# A nanobody against an acidic face of a DUF7716 domain

An acidic protein surface is costly to cover, because each carboxylate that loses its water needs a hydrogen-bond donor or positive charge in return. This site, on a DUF7716 domain-containing protein from Flavobacterium, mixes such groups with aromatic and aliphatic side chains, so a binder must serve polar and nonpolar neighbours together. Nothing here is assayed: all structures and effects on binding are predictions.

Target sequence: MPDFKNKTWVLSDFVPFVQAKKDRALTYDSNYYYSVYVPDHIDSLSAEMTVYIGDTSEIDDDDNEIYPPDVLEMNFWFGYSCDNFQDVIDLATKQNPNVSISQIVDCLNHYSQYDDFLDIN

Starting nanobody: QVQLVESGGGLVQAGGSLRLSCAASGSIKNLVSMGWYRQAPGKQRELVATIYINGGTYYADSVKGRFTISRDNAKNTVYLQMNSLKPEDTAVYYCRHRSQYLERRYEYWGQGTQVTVSS

The predicted pose of the binder on its target:
Amino acid sequence: MPDFKNKTWVLSDFVPFVQAKKDRALTYDSNYYYSVYVPDHIDSLSAEMTVYIGDTSEIDDDDNEIYPPDVLEMNFWFGYSCDNFQDVIDLATKQNPNVSISQIVDCLNHYSQYDDFLDIN
Amino acid sequence: QVQLVESGGGLVQAGGSLRLSCAASGSIKNLVSMGWYRQAPGKQRELVATIYINGGTYYADSVKGRFTISRDNAKNTVYLQMNSLKPEDTAVYYCRHRSQYLERRYEYWGQGTQVTVSS
């Protein structure tokens, strides 16, 4: 199990970790798949926010979706798939290698609202 | 398909009480939370109270100690008991439920019910 999973992060600490591609294996490895879980009572991401990086949900025999116990205990819910989270961050960084964490968070919030990438140039 | 319907709003004197109800027209799969927002004229909509599936609650600081969120045993109806009402509580109150399924988030909103607190 990769060390970055199944724990909380401050978002501003996890974004650079993703920019450095430390959340990805060299070859296909399902253990590196994750979801970003966020507090339920907050409507948008902020750099100071605590997020939980955990396993993707599972479906049980009764078609119920099963989330990590820590997510439920903290009253967090689904925020981002790892694929979309990585794509937004990678694109923002490609557009401007000096992009700030604040600008990346703006891109993440824009994508969540509009299903479209924010042009930061 | 699922509709939320609020009731119980009205006019009340400062210091009085009201109980809002929110009924859902059907079951919501993978329900996360049920709650209340309010919006005063010219202001942004704000979260008032949330109740989670595990029974935990959240309250905005402005209503803590005065408002109580709860749900019935059937879990199709959510209530907001509002005590010690102030003119500042005057707003349209909206029920909102949240669910999630297959890496998507869903929100369900009611039409709103007016609460007016006179001094």

Residues are numbered sequentially along each chain, not by an antibody scheme. All edits are to the binder, and each mutant is compared with its parent, the best design so far.

## The tip of CDR3

Predicted binding by the Y101F mutant trails that of the parent. In CDR3, Y101 hydrogen-bonds to target D63 and packs against target E65. Phenylalanine lacks the hydroxyl and makes no lasting contact, which suggests that in this loop setting the ring needs a polar anchor.

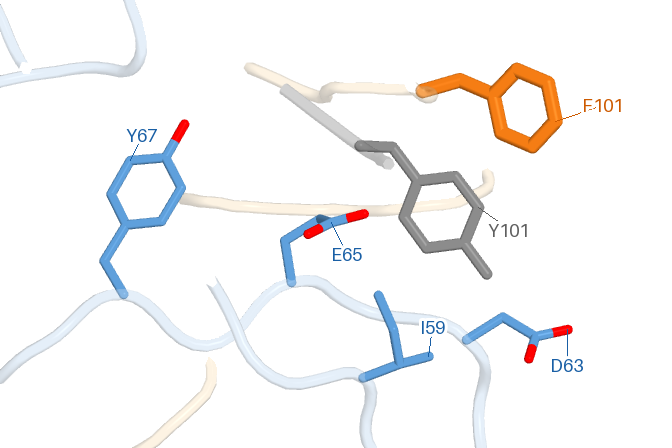
Y101F beside target I59, D63, E65 and Y67, with the old side chain gray, the new one orange and target residues blue. Each close-up shows one of several predicted models, with close polar atoms joined by dashes; a bond that most other predictions lack is treated as absent in the text.

With Y101H, modelled binding comes out stronger than for the parent. Histidine gives up the bond to target D63 but both packs against and hydrogen-bonds to target E65, probably a good fit for a compact polar ring. This mutant becomes the parent.

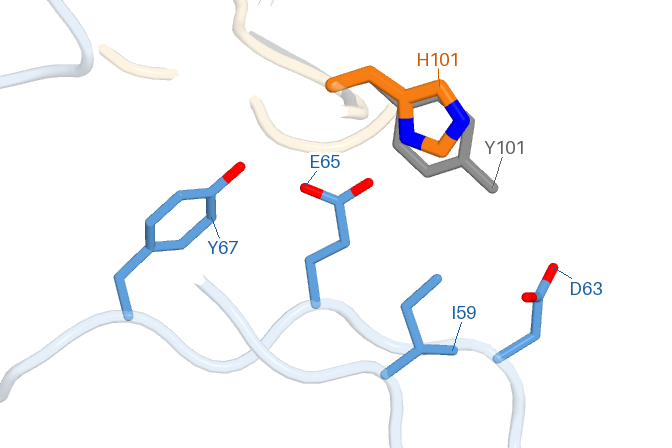
Y101H with target I59, D63, E65 and Y67.

The predicted interface for H101R is about as good as the parent's. Arginine exchanges the contacts with target E65 for a salt bridge to target D63, apparently an even trade. H101 stays.

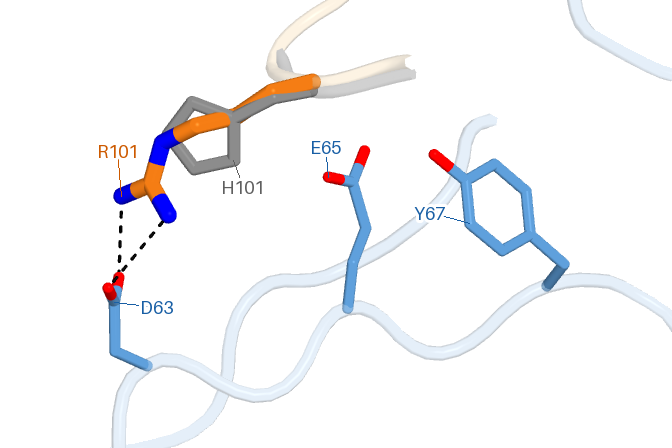
H101R near target D63, E65 and Y67.

## CDR3 along the target's loop and strands

The R98E + L102D pair sharply lowers predicted affinity. In the parent's CDR3, R98 forms salt bridges with target D40 and D43, hydrogen-bonds to the D40 backbone and rests on target W77, while the L102 backbone bonds to target E65. The mutant has no reliable pose. Repulsion from the added carboxylates is plausible, though neither edit is tested alone.

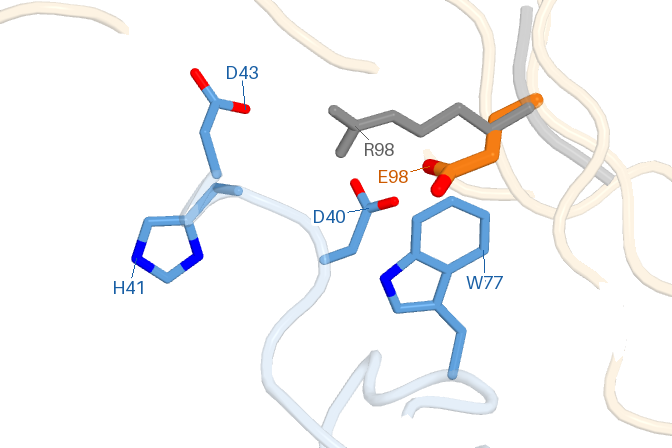
R98E, overlaid on the parent's pose, with target D40, H41, D43 and W77.

With Y58W + R98H in place, the binder is predicted to fall far short of the parent, and again cannot be placed confidently. Histidine is shorter than arginine and mostly neutral, a poor substitute in salt bridges. The larger tryptophan may also disturb CDR2, where Y58 packs against target H41.

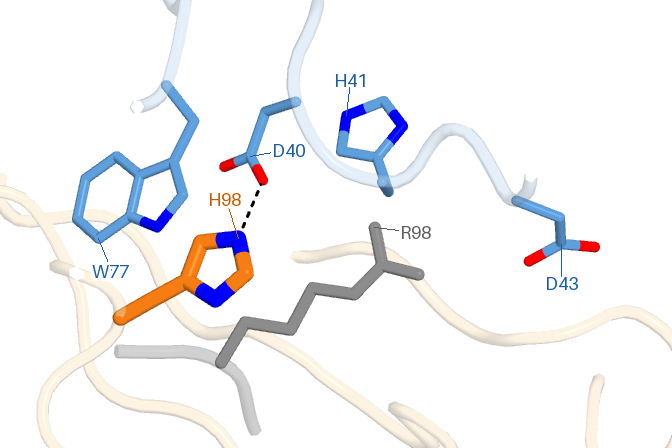
R98H with target D40, H41, D43 and W77.

Against the target, the E103D mutant performs far worse than the parent in the model. The shorter CDR3 side chain still packs on target F78 and adds hydrogen bonds to target S81 and N84, but the whole binder shifts. Despite new CDR1 contacts, binder K29 loses its salt bridge to target D63, V32 leaves target W77, and S33 releases target D40. The local gains seem to cost the wider fit.

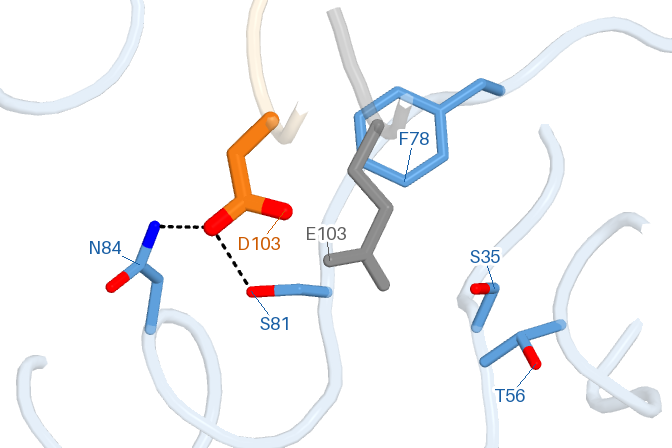
E103D among target S35, T56, F78, S81 and N84.

## CDR2 and the neighbouring loops

Computed binding by the Y52N + G56N mutant surpasses that of the parent. In CDR2, Y52 lies against target D40 and N75, and G56 has no stable contact. Both new asparagines hydrogen-bond to the backbone of target L72, with N52 also bonding to target N75 and N56 to the target E73 backbone. Small amides seem to suit these exposed polar groups. Binder N30, V32 and I53 also gain contact with target Y67, while V32 and Q100 leave target W77. Both edits are carried forward.

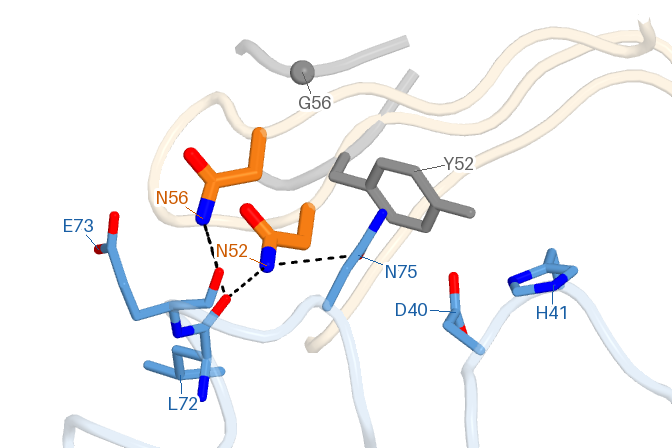
Y52N + G56N with target D40, H41, L72, E73 and N75.

With K29H + N52H, predicted binding comes out far weaker. In CDR1, K29 bonds to the backbone of target D62 and D63, whereas histidine finds no steady partner. H52 packs on target D40, L72 and N75 and bonds to the target F76 backbone, but both N52 and N56 cease to donate to the target L72 backbone. Either edit could be responsible.

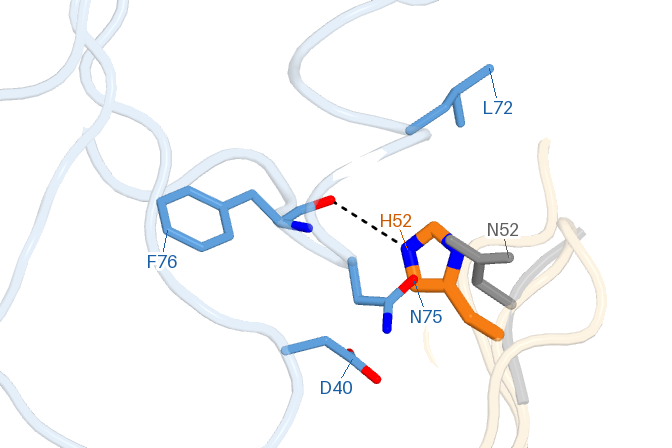
N52H beside target D40, L72, N75 and F76.

The modelled interface for S33Y + N52D is far poorer than the parent's, with no dependable pose. Tyrosine may crowd the space where S33 of CDR1 hydrogen-bonds to target D40. Aspartate keeps the shape of N52 but cannot donate a hydrogen bond to the target L72 backbone.

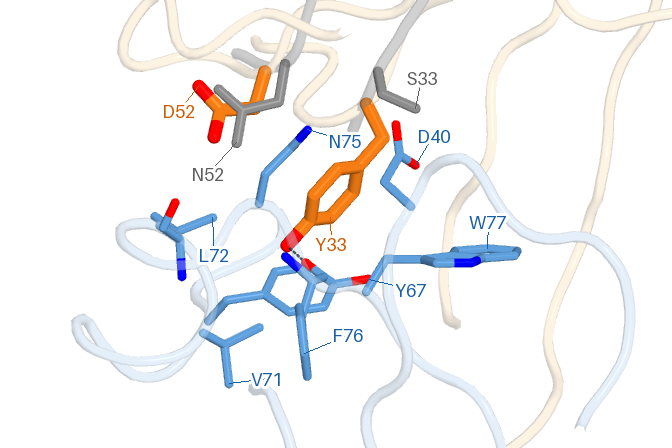
S33Y + N52D with target D40, Y67, V71, L72, N75, F76 and W77.

R98G greatly reduces predicted affinity. Glycine abandons the salt bridges to target D40 and D43 and only grazes target W77, and nearby binder Q100 loses its bonds to target E65 and Y67. This single edit isolates the value of R98, which probably also steadies CDR3.

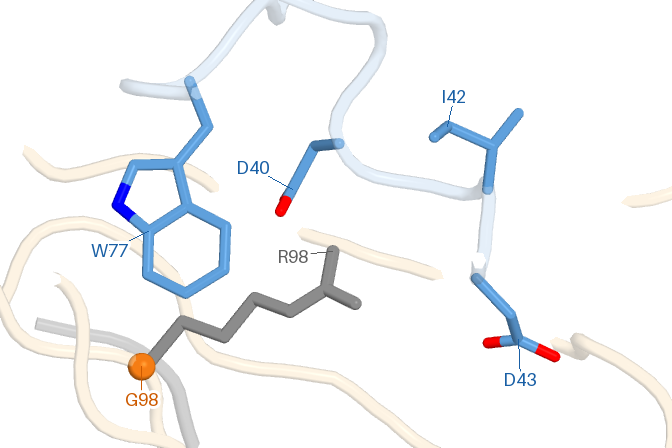
R98G with target D40, I42, D43 and W77.

With S99A + H101F in place, the binder is predicted to match the parent. Position 99 hardly reaches target W77 in either form. H101, which now hydrogen-bonds to target D63 and E65, gives way to a ring packed on target I59 and D63. That packing may offset the lost bonds, and it was absent when F101 was tried in the starting design. Neither edit is kept.

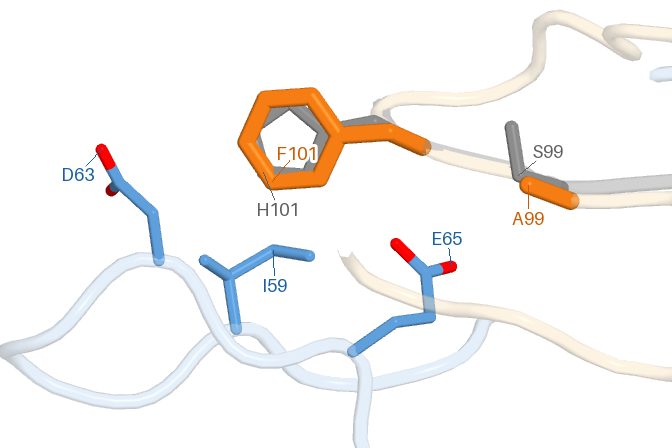
S99A + H101F near target I59, D63 and E65.

Against the target, the T50F + T57P mutant performs on par with the parent in the model. Both CDR2 threonines make only marginal contact, as does the proline. F50 adds packing on target D40, H41 and N75 without evident benefit, which the contacts do not explain. The parent is unchanged.

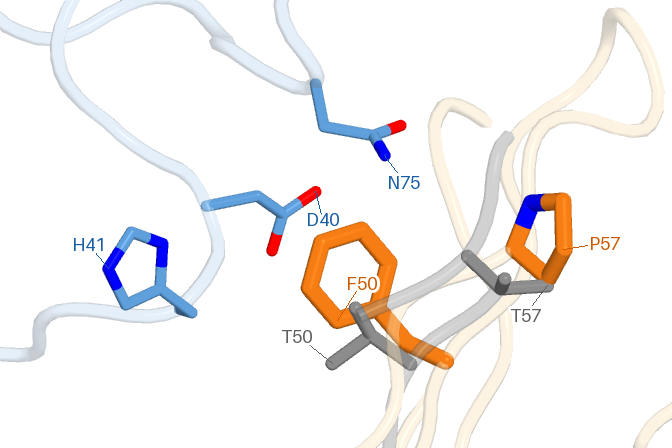
T50F + T57P with target D40, H41 and N75.

Predicted binding by the S33R + Y106V mutant trails far behind the parent's, and no convincing pose emerges. Y106 of CDR3 only skirts target W77, whereas S33 bonds to target D40. Arginine complements that aspartate in charge but may be too large, although an effect of valine on CDR3 cannot be excluded.

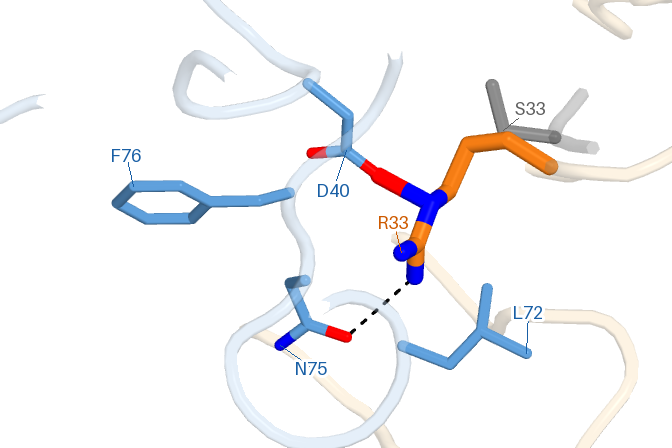
S33R beside target D40, L72, N75 and F76.

## The aromatic patch and the rim

With Q100T + H101F, computed binding comes out stronger than for the parent. Q100 hydrogen-bonds to target S57, E65 and Y67 and packs on target Y67 and F78. The shorter threonine still bonds to E65 and Y67, and packs on Y67 and target W77. F101 trades histidine's side-chain bonds for packing on target I59 and D63, and its backbone bonds to target E65. Since F101 brought no gain alongside S99A, threonine probably matters, alone or through the pairing. Both edits enter the parent.

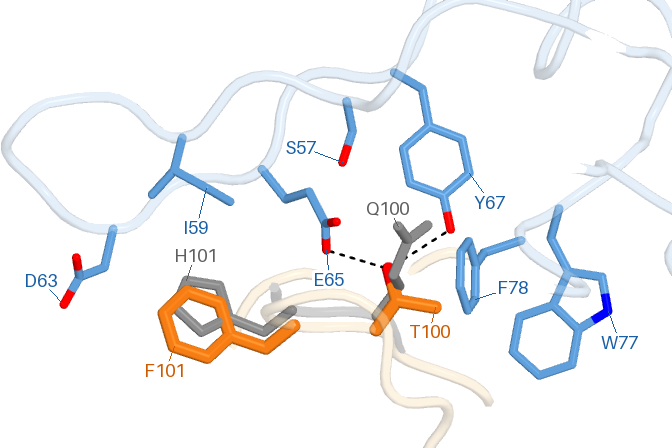
Q100T + H101F among target S57, I59, D63, E65, Y67, W77 and F78.

The predicted interface for Y58T + T100R is much worse than the parent's. R100 gains a salt bridge to target E65 but gives up threonine's packing on target Y67 and W77. T58 bonds to target N75 instead of covering target H41, and binder framework residue Y37 loses target D43. The new polar contacts apparently cannot repay these losses.

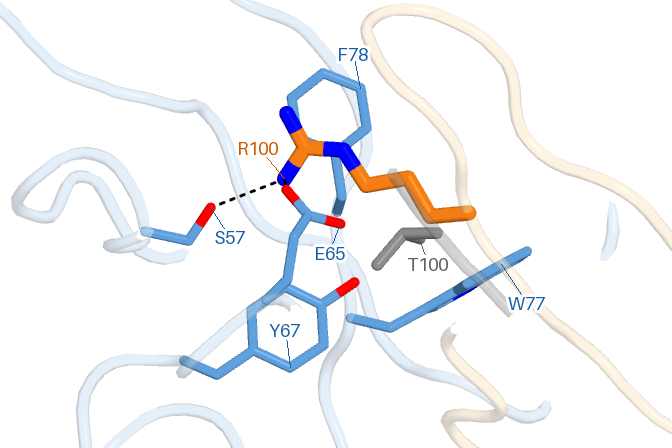
T100R with target S57, E65, Y67, W77 and F78.

Y58Q lowers predicted affinity steeply and leaves the pose uncertain. As the only edit, it shows the importance of Y58, most likely because a flexible amide cannot replace a flat ring against target H41.

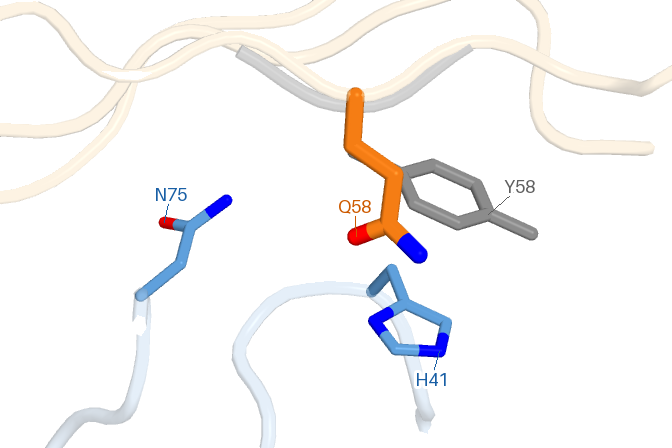
Y58Q, overlaid on the parent's pose, with target H41 and N75.

With T100G + R105N in place, the binder is expected to underperform the parent by a wide margin. Glycine scarcely meets target E65 and Y67 and may loosen CDR3. Further along that loop, N105 retains packing on target W77 and F78 but exchanges arginine's bond to target S112 for one to the F78 backbone. The edits' shares cannot be separated.

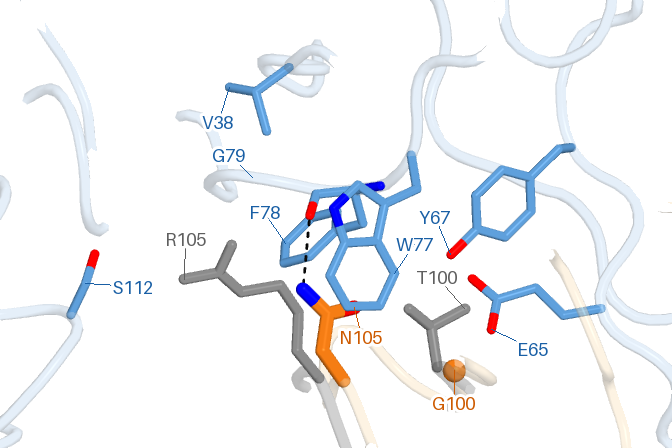
T100G + R105N with target V38, E65, Y67, W77, F78, G79 and S112.

Against the target, the N54K + Y106N mutant performs worse than the parent in the model. In CDR2, K54 still packs on target L72 but loses asparagine's hydrogen bond to target E73 without forming a salt bridge. Position 106 remains peripheral, yet binder E107 now approaches target D43. The lost bond and the like charges may both contribute.

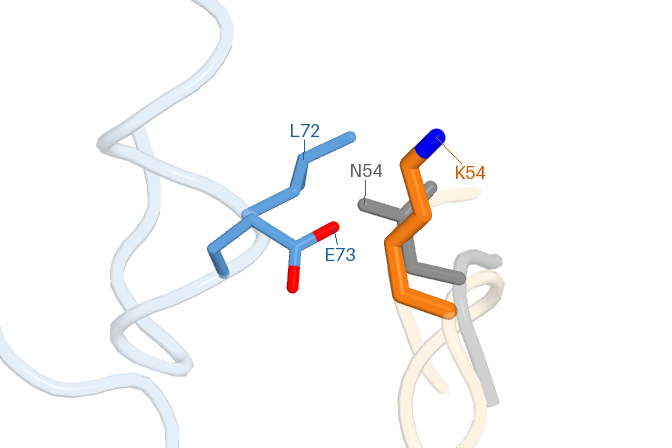
N54K beside target L72 and E73.

## The interface as a whole

The best design carries Y52N + G56N + Q100T + Y101F relative to the start. It has a confidently modelled interface and is predicted to bind far better.

Final nanobody: QVQLVESGGGLVQAGGSLRLSCAASGSIKNLVSMGWYRQAPGKQRELVATININGNTYYADSVKGRFTISRDNAKNTVYLQMNSLKPEDTAVYYCRHRSTFLERRYEYWGQGTQVTVSS

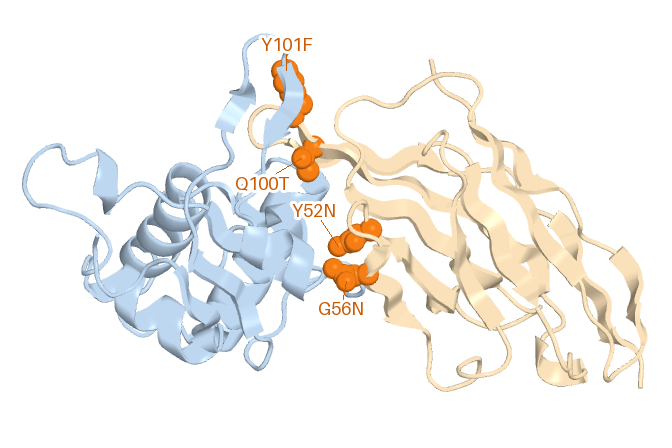
The final complex, with the target pale blue, the binder pale orange and side chains that differ from the start as orange spheres.

The predictions favor an arginine at binder position 98, spanning target D40 and D43, and a tyrosine at 58 against target H41. Around these anchors, compact polar side chains fare best: serine at 33 for target D40, asparagines at 52, 54 and 56 along target L72, E73 and N75, and threonine at 100 against target E65, Y67 and W77. Position 101 depends on its setting, with histidine favored at the start and phenylalanine, packed on target I59, once T100 accompanies it. Binder K29, E103 and R105 are best retained at the rim, although only E103 is tested alone.

The models argue against replacing either anchor, shortening E103, adding bulk at 33 or placing new carboxylates near the target's own. Positive charge is no general remedy, since none of the added arginines or lysines comes with a predicted gain. This acidic face appears to reward side chains of the right length, with a hydrogen-bond donor placed where the target can accept it.